The target is a phage integrase family protein from Riemerella, possibly a single domain of it.

Target sequence: MKNKIILDNKIIDYVCQELRDRIEKKYPPYKSYINFIYEYGCRINELFDFRISYNAEINKVEIIPQKKNNTRILEVTKPEVLKWIEEINMTQPLFHLNKRNLQRIIEVEMPINGLMCGNKKIGGHIFRHNYIKKMEEKGYSIEKMDLIMGYTTQSVANTYAVSEIYYKN

Starting nanobody, numbered sequentially along the chain: QVQLQESGGGLVQAGGSLRLSCAVSGIISKKALFYWYRQAPGKQRELVAIILGEGTRVYADSAKGRFTISRDNTKNTVYLQMDNLKPEDTAVYYCNALPKGEDYWGQGTQVTVSS

Predicted complex (target, then binder):
């Protein structure tokens, strides 16, 4: 049986920052997309089809999920977020800016080969796992994290417990 | 430009010890991630140990309790202390770092453990 090396949260966050920085540099049209997914831990597909918006009436970020989950209503964590949302929504009609390409770019630019989650190579879900781990490190309750992620029938407790990121030797 | 150079390999009897060095030339963040991996003939590369910045360390099961990764920022060097060596530890050992990444591969340093 081959060894699995479960990676510490600090290592995973460092990998996420490096992946973001590489994509920002090599693929400038995706700059706002990769910065947003690092900041809010959404799914790749939630970056597209106008699912992301800024609600000026309440000064919140909104992310409409693809599935049965609740809309995520989130703090504006920094001024750059508003620029990212604007740029994401302005560039969606442009050809070649799509979820399949971004997913492939993330796989190609992953800085450490061999990272797995379950039985699959990890892709953009690395940002979502990292986001949840950061909330856990800040001491958020499971209930608060479920609200932030928009979970209804799922829970961070179940997803977190099953979805370890490891290096496959 | 950052360059990495492995050294410290050699022939050792089972139960012995070696200390591998990864000399870093150039400027690299003190928060950078360093890792050692090894490759035996005819086998795929194995990750052995990771160190992030000043202290977060992770080891493969085959290395736990026997190997220690460390970093000396004053000498700009990363080490792999290998104790209680076994014949199955025979391999070429390589170091690497982020942000330098998977596109660079040094010559490595040969470790041979005789029974």
């Amino acid at each position: 049986m081959k060894n699995k090396i479960i990676l510490d949260n600090k290592i995973i966050d460092y990998v996420c920052q490096e992946l973001r920085d590489r994509i920002e540099k090599k693929y400038p049209p995706y700059k706002s997309y990769i910065n947003f997914i690092y900041e809010y831990g959404c799914r790749i597909n939630e970056l597209f089809d106008f699912r992301i918006s800024y609600n000026a009436e309440i000064n919140k970020v909104e992310i409409i999920p693809q599935k049965k989950n609740n809309t995520r209503i989130l703090e504006v964590t920094k001024p750059e977020v508003l620029k990212w949302i604007e740029e994401i929504n302005m560039t969606q009609p442009l050809f070649h800016l799509n979820k399949r390409n971004l997913q492939r770019i993330i796989e190609v630019e992953m800085p450490i080969n061999g990272l797995m989650c379950g039985n699959k190579k990890i892709g953009g879900h690395i940002f979502r796992h990292n986001y949840i781990k950061k909330m856990e490190e800040k001491g958020y309750s499971i209930e608060k994290m479920d609200l932030i992620m928009g979970y209804t029938t799922q829970s961070v407790a179940n997803t977190y417990a099953v979805s370890e990121i490891y290096y496959k030797n | 430009q950052v360059q990495l150079q492995e050294s410290g390999g050699g022939l050792v009897q089972a139960g012995g010890s070696l200390r591998l060095s990864c000399a870093v030339s150039g400027i690299i963040s003190k928060k950078a991630l360093f890792y050692w991996y090894r490759q035996a003939p005819g086998k795929q590369r194995e990750l052995v140990a990771i160190i992030l910045g000043e202290g977060t360390r992770v080891y493969a099961d085959s290395a736990k309790g026997r190997f220690t990764i460390s970093r000396d920022n004053t000498k700009n060097t990363v080490y792999l202390q290998m104790d209680n060596l076994k014949p199955e530890d025979t391999a070429v050992y390589y170091c690497n770092a982020l942000p330098k990444g998977e596109d660079y591969w040094g010559q490595g340093t040969q470790v041979t453990v005789s029974s």

All structures and outcomes here are computed predictions, and none has been tested by experiment.

Trial 1 makes the edit G101W in the binder's CDR3, where the glycine only grazes target R22. The variant scores far below the starting design, which remains the incumbent. It has no reliable placement on the target, so there are no new contacts to read. Plausibly the loop cannot accommodate a jump from no side chain to the largest one.

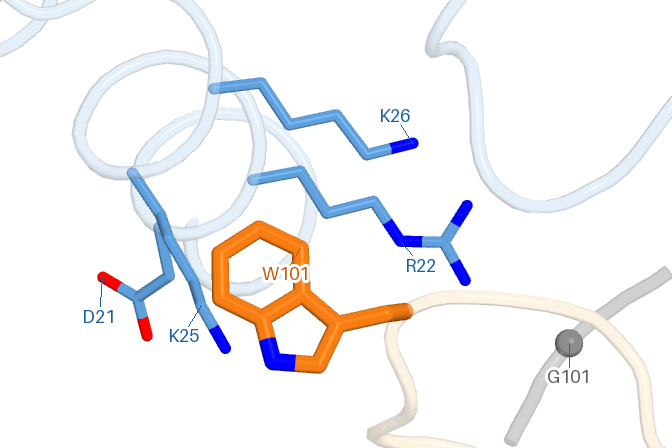
G101W, overlaid on the earlier design's pose near target D21, R22, K25 and K26, with the old side chain gray, the new one orange and target residues blue. These views use one predicted model apiece and draw its polar contacts as dashes; the description keeps to bonds found in a majority of the models.

Trial 2 combines V58L in CDR2 with L98F in CDR3. The valine rests against target I11, and the leucine against target Y14, P111 and I112. The calculation strongly disfavors the pair, and the binding mode becomes uncertain. Both edits enlarge a hydrophobic side chain already in contact, so crowding is a reasonable guess, though neither can be singled out.

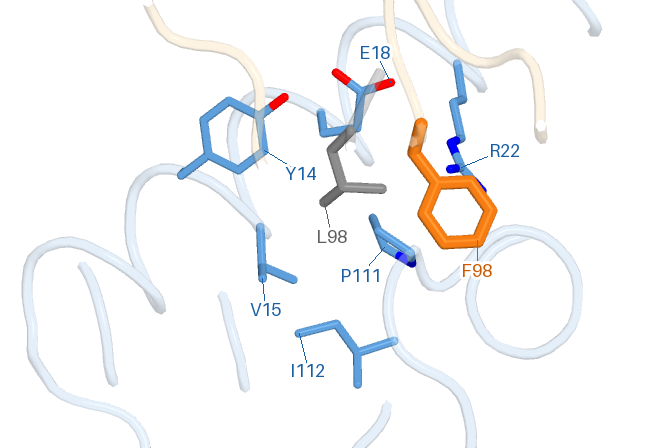
L98F, with target Y14, V15, E18, R22, P111 and I112.

Trial 3 tries E54D, shortening a CDR2 glutamate that has no consistent contact with the target. This is a much poorer predicted binder, with no dependable pose. The charge is unchanged, and the contacts do not explain the loss.

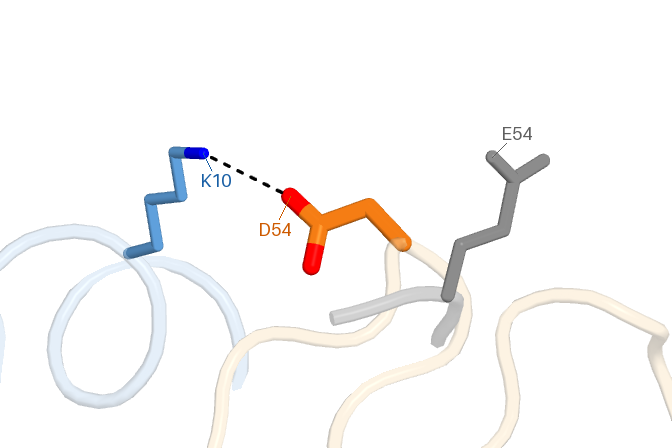
E54D, with target K10.

In trial 4 the edit is L33Y in CDR1. The leucine lies against I11 and Y14, neighbors on one face of a target helix. The result falls far below the incumbent, and the binder no longer settles into a clear position. A rigid ring with a polar tip may be a poor match for the hydrophobic space that leucine fills.

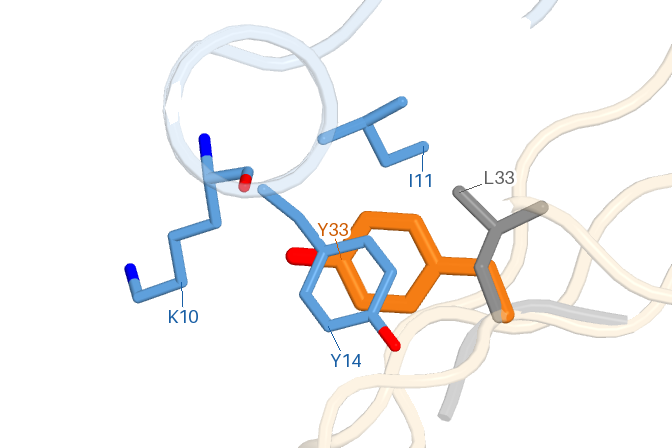
L33Y, overlaid on the earlier pose beside target K10, I11 and Y14.

Trial 5 pairs Y35W at the end of CDR1 with P99V in CDR3. The tyrosine makes no steady target contact, and the proline only brushes target Y14 and E18. The calculation favors this variant, and both edits are carried forward in the new incumbent.

W35 now reaches target I112, while V99 touches the target as lightly as the proline did. Binder L98 gives up I112 and gains E18, and the backbones of binder K31 and K100 form hydrogen bonds to target Y14 and E18, respectively. The larger indole may cover the hydrophobic patch better, and removing proline may let CDR3 settle against the helix. The credit cannot be divided between them.

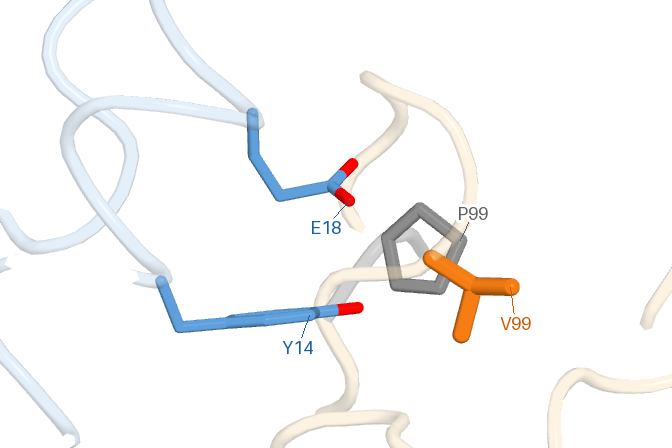
P99V, with target Y14 and E18.

Trial 6 makes L98T. In the incumbent, this leucine contacts target Y14, E18 and P111, and its backbone hydrogen-bonds to Y14. The variant scores far lower. Threonine keeps the hydrogen bond and the E18 contact but loses the packing against Y14 and P111. It is probably too short and polar to span the gap between the target's helix and the loop carrying P111.

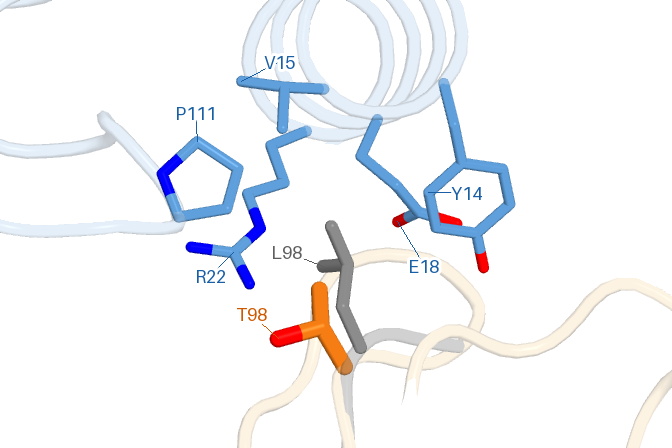
L98T, with target Y14, V15, E18, R22 and P111.

Trial 7 brings together T56I and L98Y. The CDR2 threonine touches target D8 and I11, and the leucine sits among target Y14, E18 and P111. Together the edits give a much poorer predicted binder whose position is unresolved. Either the loss of a hydroxyl near D8 or the added ring in CDR3 could be responsible, and this trial does not separate them.

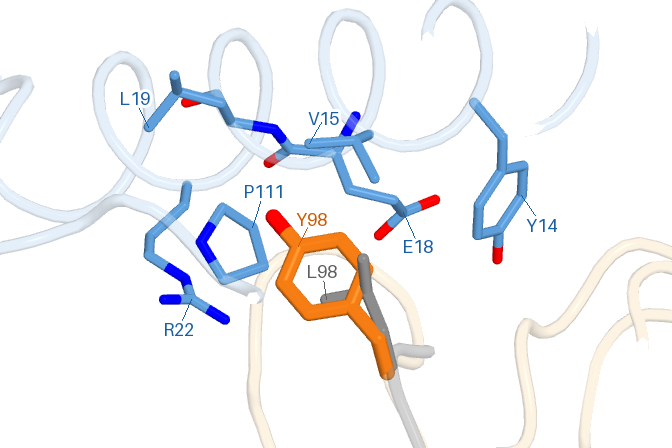
L98Y, overlaid on the earlier pose among target Y14, V15, E18, L19, R22 and P111.

Trial 8 changes the same threonine, which rests on target D8 and I11, with the single edit T56Y. It scores below the incumbent. The tyrosine contacts target K10 and loses both original partners. The ring seems too long for the spot threonine occupies, and lying along a flexible lysine is apparently a poor trade.

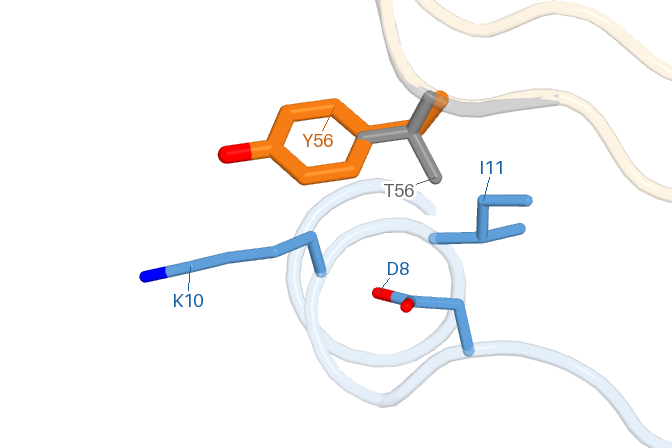
T56Y, with target D8, K10 and I11.

The edit in trial 9 is I50T, at a CDR2 isoleucine that meets target I11. The calculation disfavors it by a wide margin and finds no convincing arrangement of the complex. Threonine keeps the β-branch but is smaller and carries a hydroxyl, which likely spoils the hydrophobic cluster around I11.

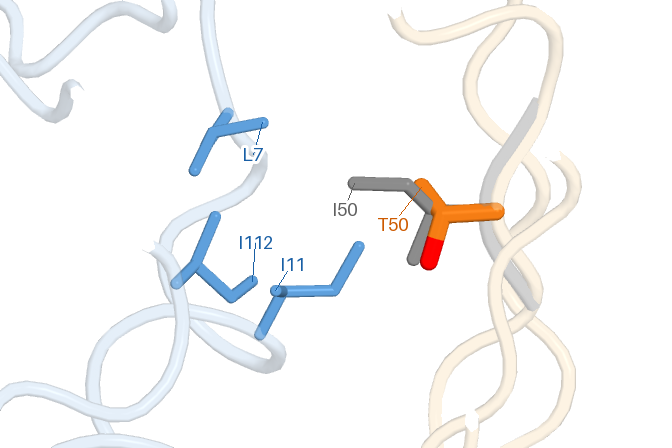
I50T, overlaid on the earlier pose near target L7, I11 and I112.

Trial 10 tests L98Y alone, replacing the leucine that contacts target Y14, E18 and P111. It scores far below the incumbent, again without a trustworthy pose. This edit is therefore enough to produce a loss like that of trial 7, leaving the effect of T56I unknown. With threonine also disfavored, the site appears to need a fairly exact size.

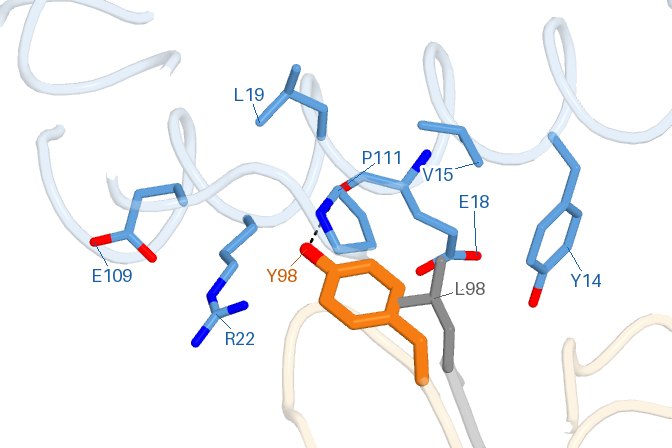
L98Y, with target Y14, V15, E18, L19, R22, E109 and P111.

Trial 11 returns to the CDR3 glycine with G101I. In the incumbent, its backbone hydrogen-bonds to target E18 and R22. The variant is a poorer predicted binder. Isoleucine keeps those bonds and adds contacts with target D21, R22 and K25, but the bond from binder K31 to target Y14 disappears. A bulky side chain here may nudge the binder enough to cost more elsewhere than it gains locally.

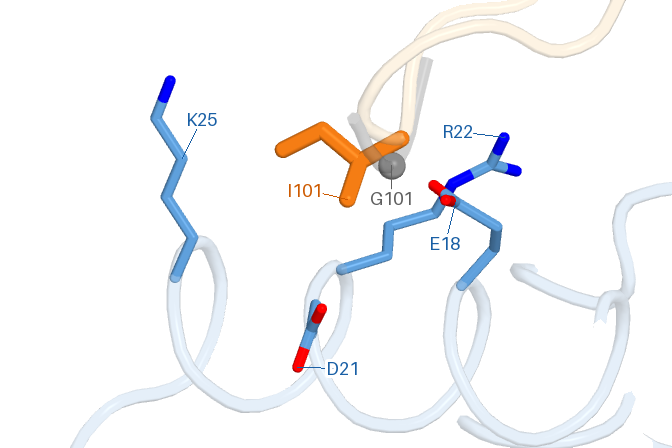
G101I, with target E18, D21, R22 and K25.

Trial 12 makes A32L in CDR1, where the alanine has only a glancing contact with target Y14. The calculation strongly disfavors it, and the pose becomes unreliable. Leucine may crowd Y14 or disturb the loop holding binder K31 and L33 against it. A light contact need not mean there is room to spare.

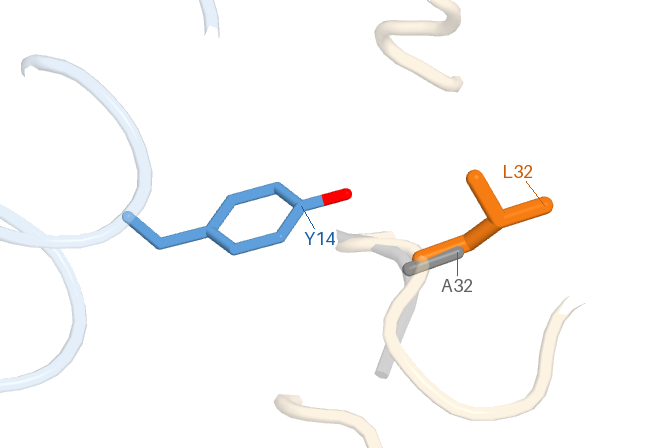
A32L, overlaid on the earlier pose beside target Y14.

Trial 13 tries G101A, adding a methyl group to the residue whose backbone binds target E18 and R22. It scores above the incumbent and takes its place, so A101 is kept along with W35 and V99.

Alanine preserves the hydrogen bonds and nestles against target D21 and R22, while binder K31 gains packing against target Y14. A methyl probably adds contact and restrains the loop without displacing it. That fits the losses with the larger isoleucine and tryptophan, although tryptophan was tried in the starting design.

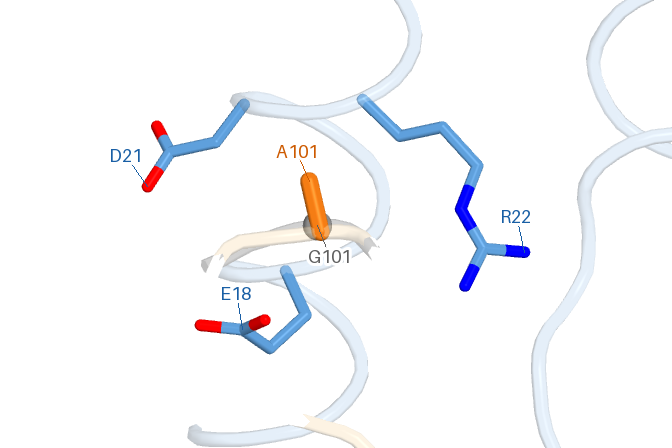
G101A, with target E18, D21 and R22.

Trial 14 combines I50T with K100Q. The isoleucine contacts target I11, and the CDR3 lysine hydrogen-bonds through its backbone to target E18. This is a far poorer predicted binder, with no well-defined placement. Since I50T alone did much the same in trial 9, it could account for the whole loss, and little can be concluded about K100Q.

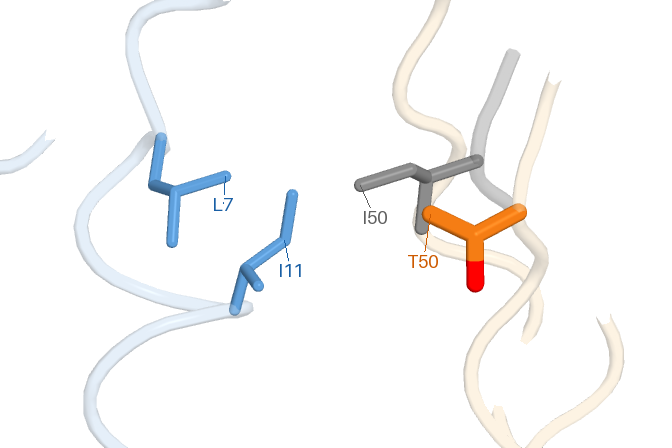
I50T, with target L7 and I11.

Trial 15 reverses a charge in CDR2 with R57D. The arginine has no lasting contact with the target. The edit is favored by the calculation and joins the three already kept in the incumbent.

The aspartate makes no steady contact either, but new hydrogen bonds appear in the nearby framework. The backbones of binder D61 and S62 bond to target N3, and D61 pairs backbone to backbone with target K4. A more negative binder may suit the target's lysine-rich N-terminal region, or the edit may shift this stretch of the binder. The contacts do not establish the cause.

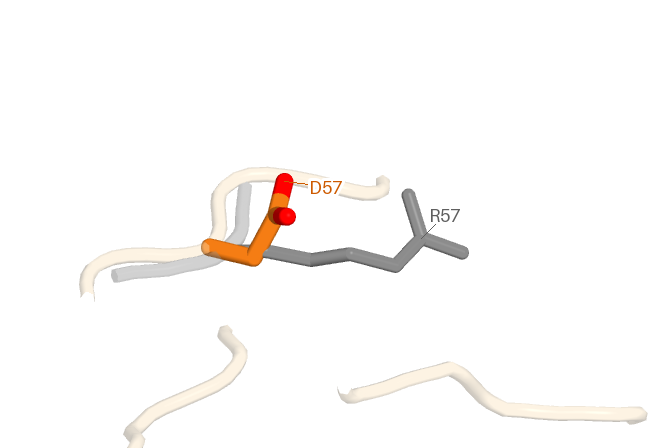
R57D, with no target residue close enough to be drawn.

Trial 16 makes A32H and I50R together. The alanine just brushes target Y14, and the isoleucine lies against target I11. The pair scores far below the incumbent and leaves the binding mode undetermined. Arginine would put a charge into a hydrophobic cluster, and histidine adds bulk where leucine was already disfavored, so either could be the cause.

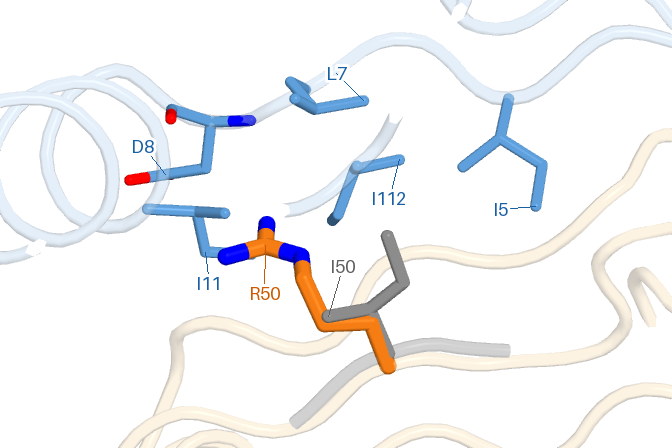
I50R, overlaid on the earlier pose near target I5, L7, D8, I11 and I112.

In trial 17 the edit is L98P, at the leucine bridging target Y14, E18 and P111. The calculation disfavors it heavily. Proline retains the P111 contact and the backbone bond to Y14 but no longer packs against Y14 or E18. Binder W35 gains target Y167, while binder K31 loses its bond to Y14, and binder E46 and I50 lose target N169 and I11, respectively. Such scattered changes suggest that the short, rigid ring shifts how the whole binder sits.

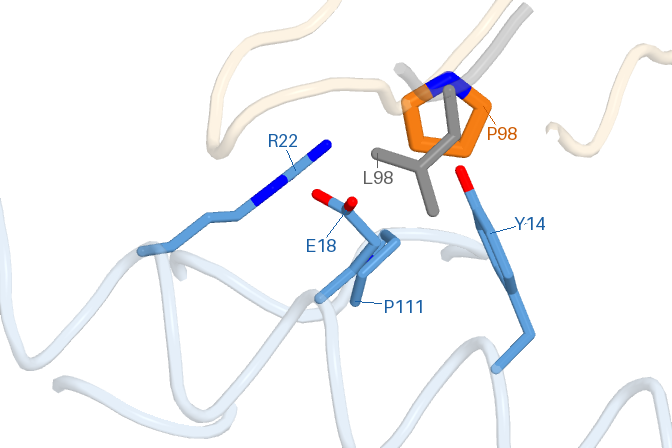
L98P, with target Y14, E18, R22 and P111.

Trial 18 makes L98M, swapping that leucine, with its contacts to target Y14, E18 and P111, for an unbranched side chain of similar size. The variant is a much poorer predicted binder. Methionine touches the same residues, but the backbone bonds from binder positions 98, 100 and 101 to target Y14, E18 and R22, respectively, are lost. Leucine's branched shape may be what holds CDR3 in register with the helix.

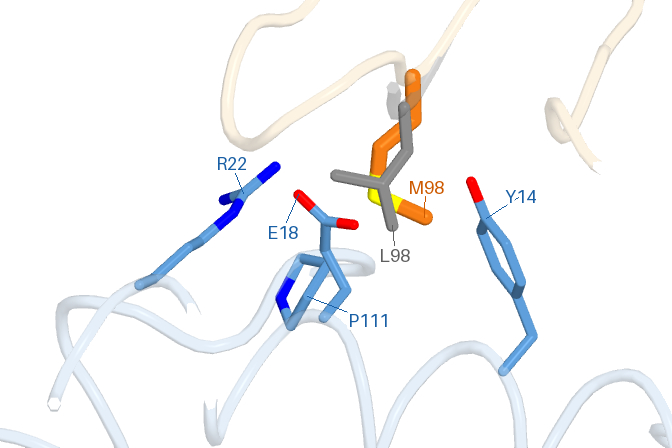
L98M, with target Y14, E18, R22 and P111.

The best design overall is the one from trial 15, carrying Y35W, R57D, P99V and G101A. It scores far above the starting design, and its interface is predicted with confidence.

Final sequence: QVQLQESGGGLVQAGGSLRLSCAVSGIISKKALFWWYRQAPGKQRELVAIILGEGTDVYADSAKGRFTISRDNTKNTVYLQMDNLKPEDTAVYYCNALVKAEDYWGQGTQVTVSS

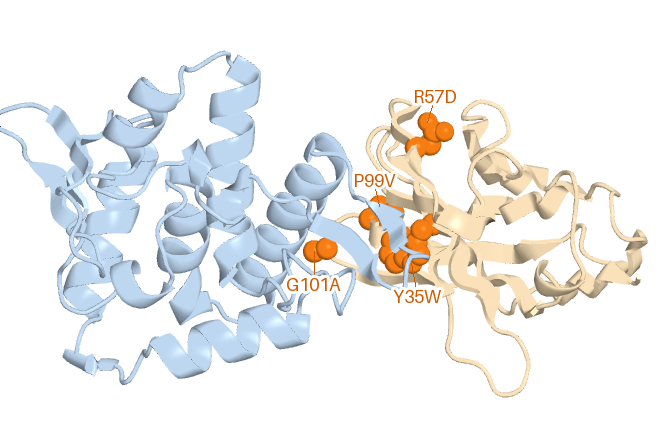
The final complex, with the target pale blue, the binder pale orange and the side chains that differ from the start as orange spheres.

The predictions favor a binder that covers target I11 and Y14 with closely fitted aliphatic side chains. Binder L33, I50, L52 and V58 surround I11, with T56 at the edge beside target D8. Binder L98 bridges target Y14, E18 and P111, and neither smaller, aromatic nor unbranched replacements matched it. Tryptophan at 35 reaches target I112, though it was favored only in combination with valine at 99.

Along the charged part of the helix, the modelled interface relies on CDR3 backbone hydrogen bonds to target E18 and R22, with alanine the best residue tried at 101. Binder E102 and D103 add salt bridges to target K25 and R22, respectively. In the framework, L47 and A60 cover target I5, L47 also meets Y167, and D61 and S62 bond to the target's N-terminal segment. These salt-bridge and framework residues were never edited, so their importance is inferred from the structure alone. Aspartate is favored over arginine at 57 despite making no steady contact.

The calculations argue against aromatic rings at binder positions 33, 56 and 98, bulky side chains at 32 and 101, a polar residue at 50, and shortening E54. Where the fit is already close, they favor preserving side-chain shape and backbone hydrogen bonds over adding contact area.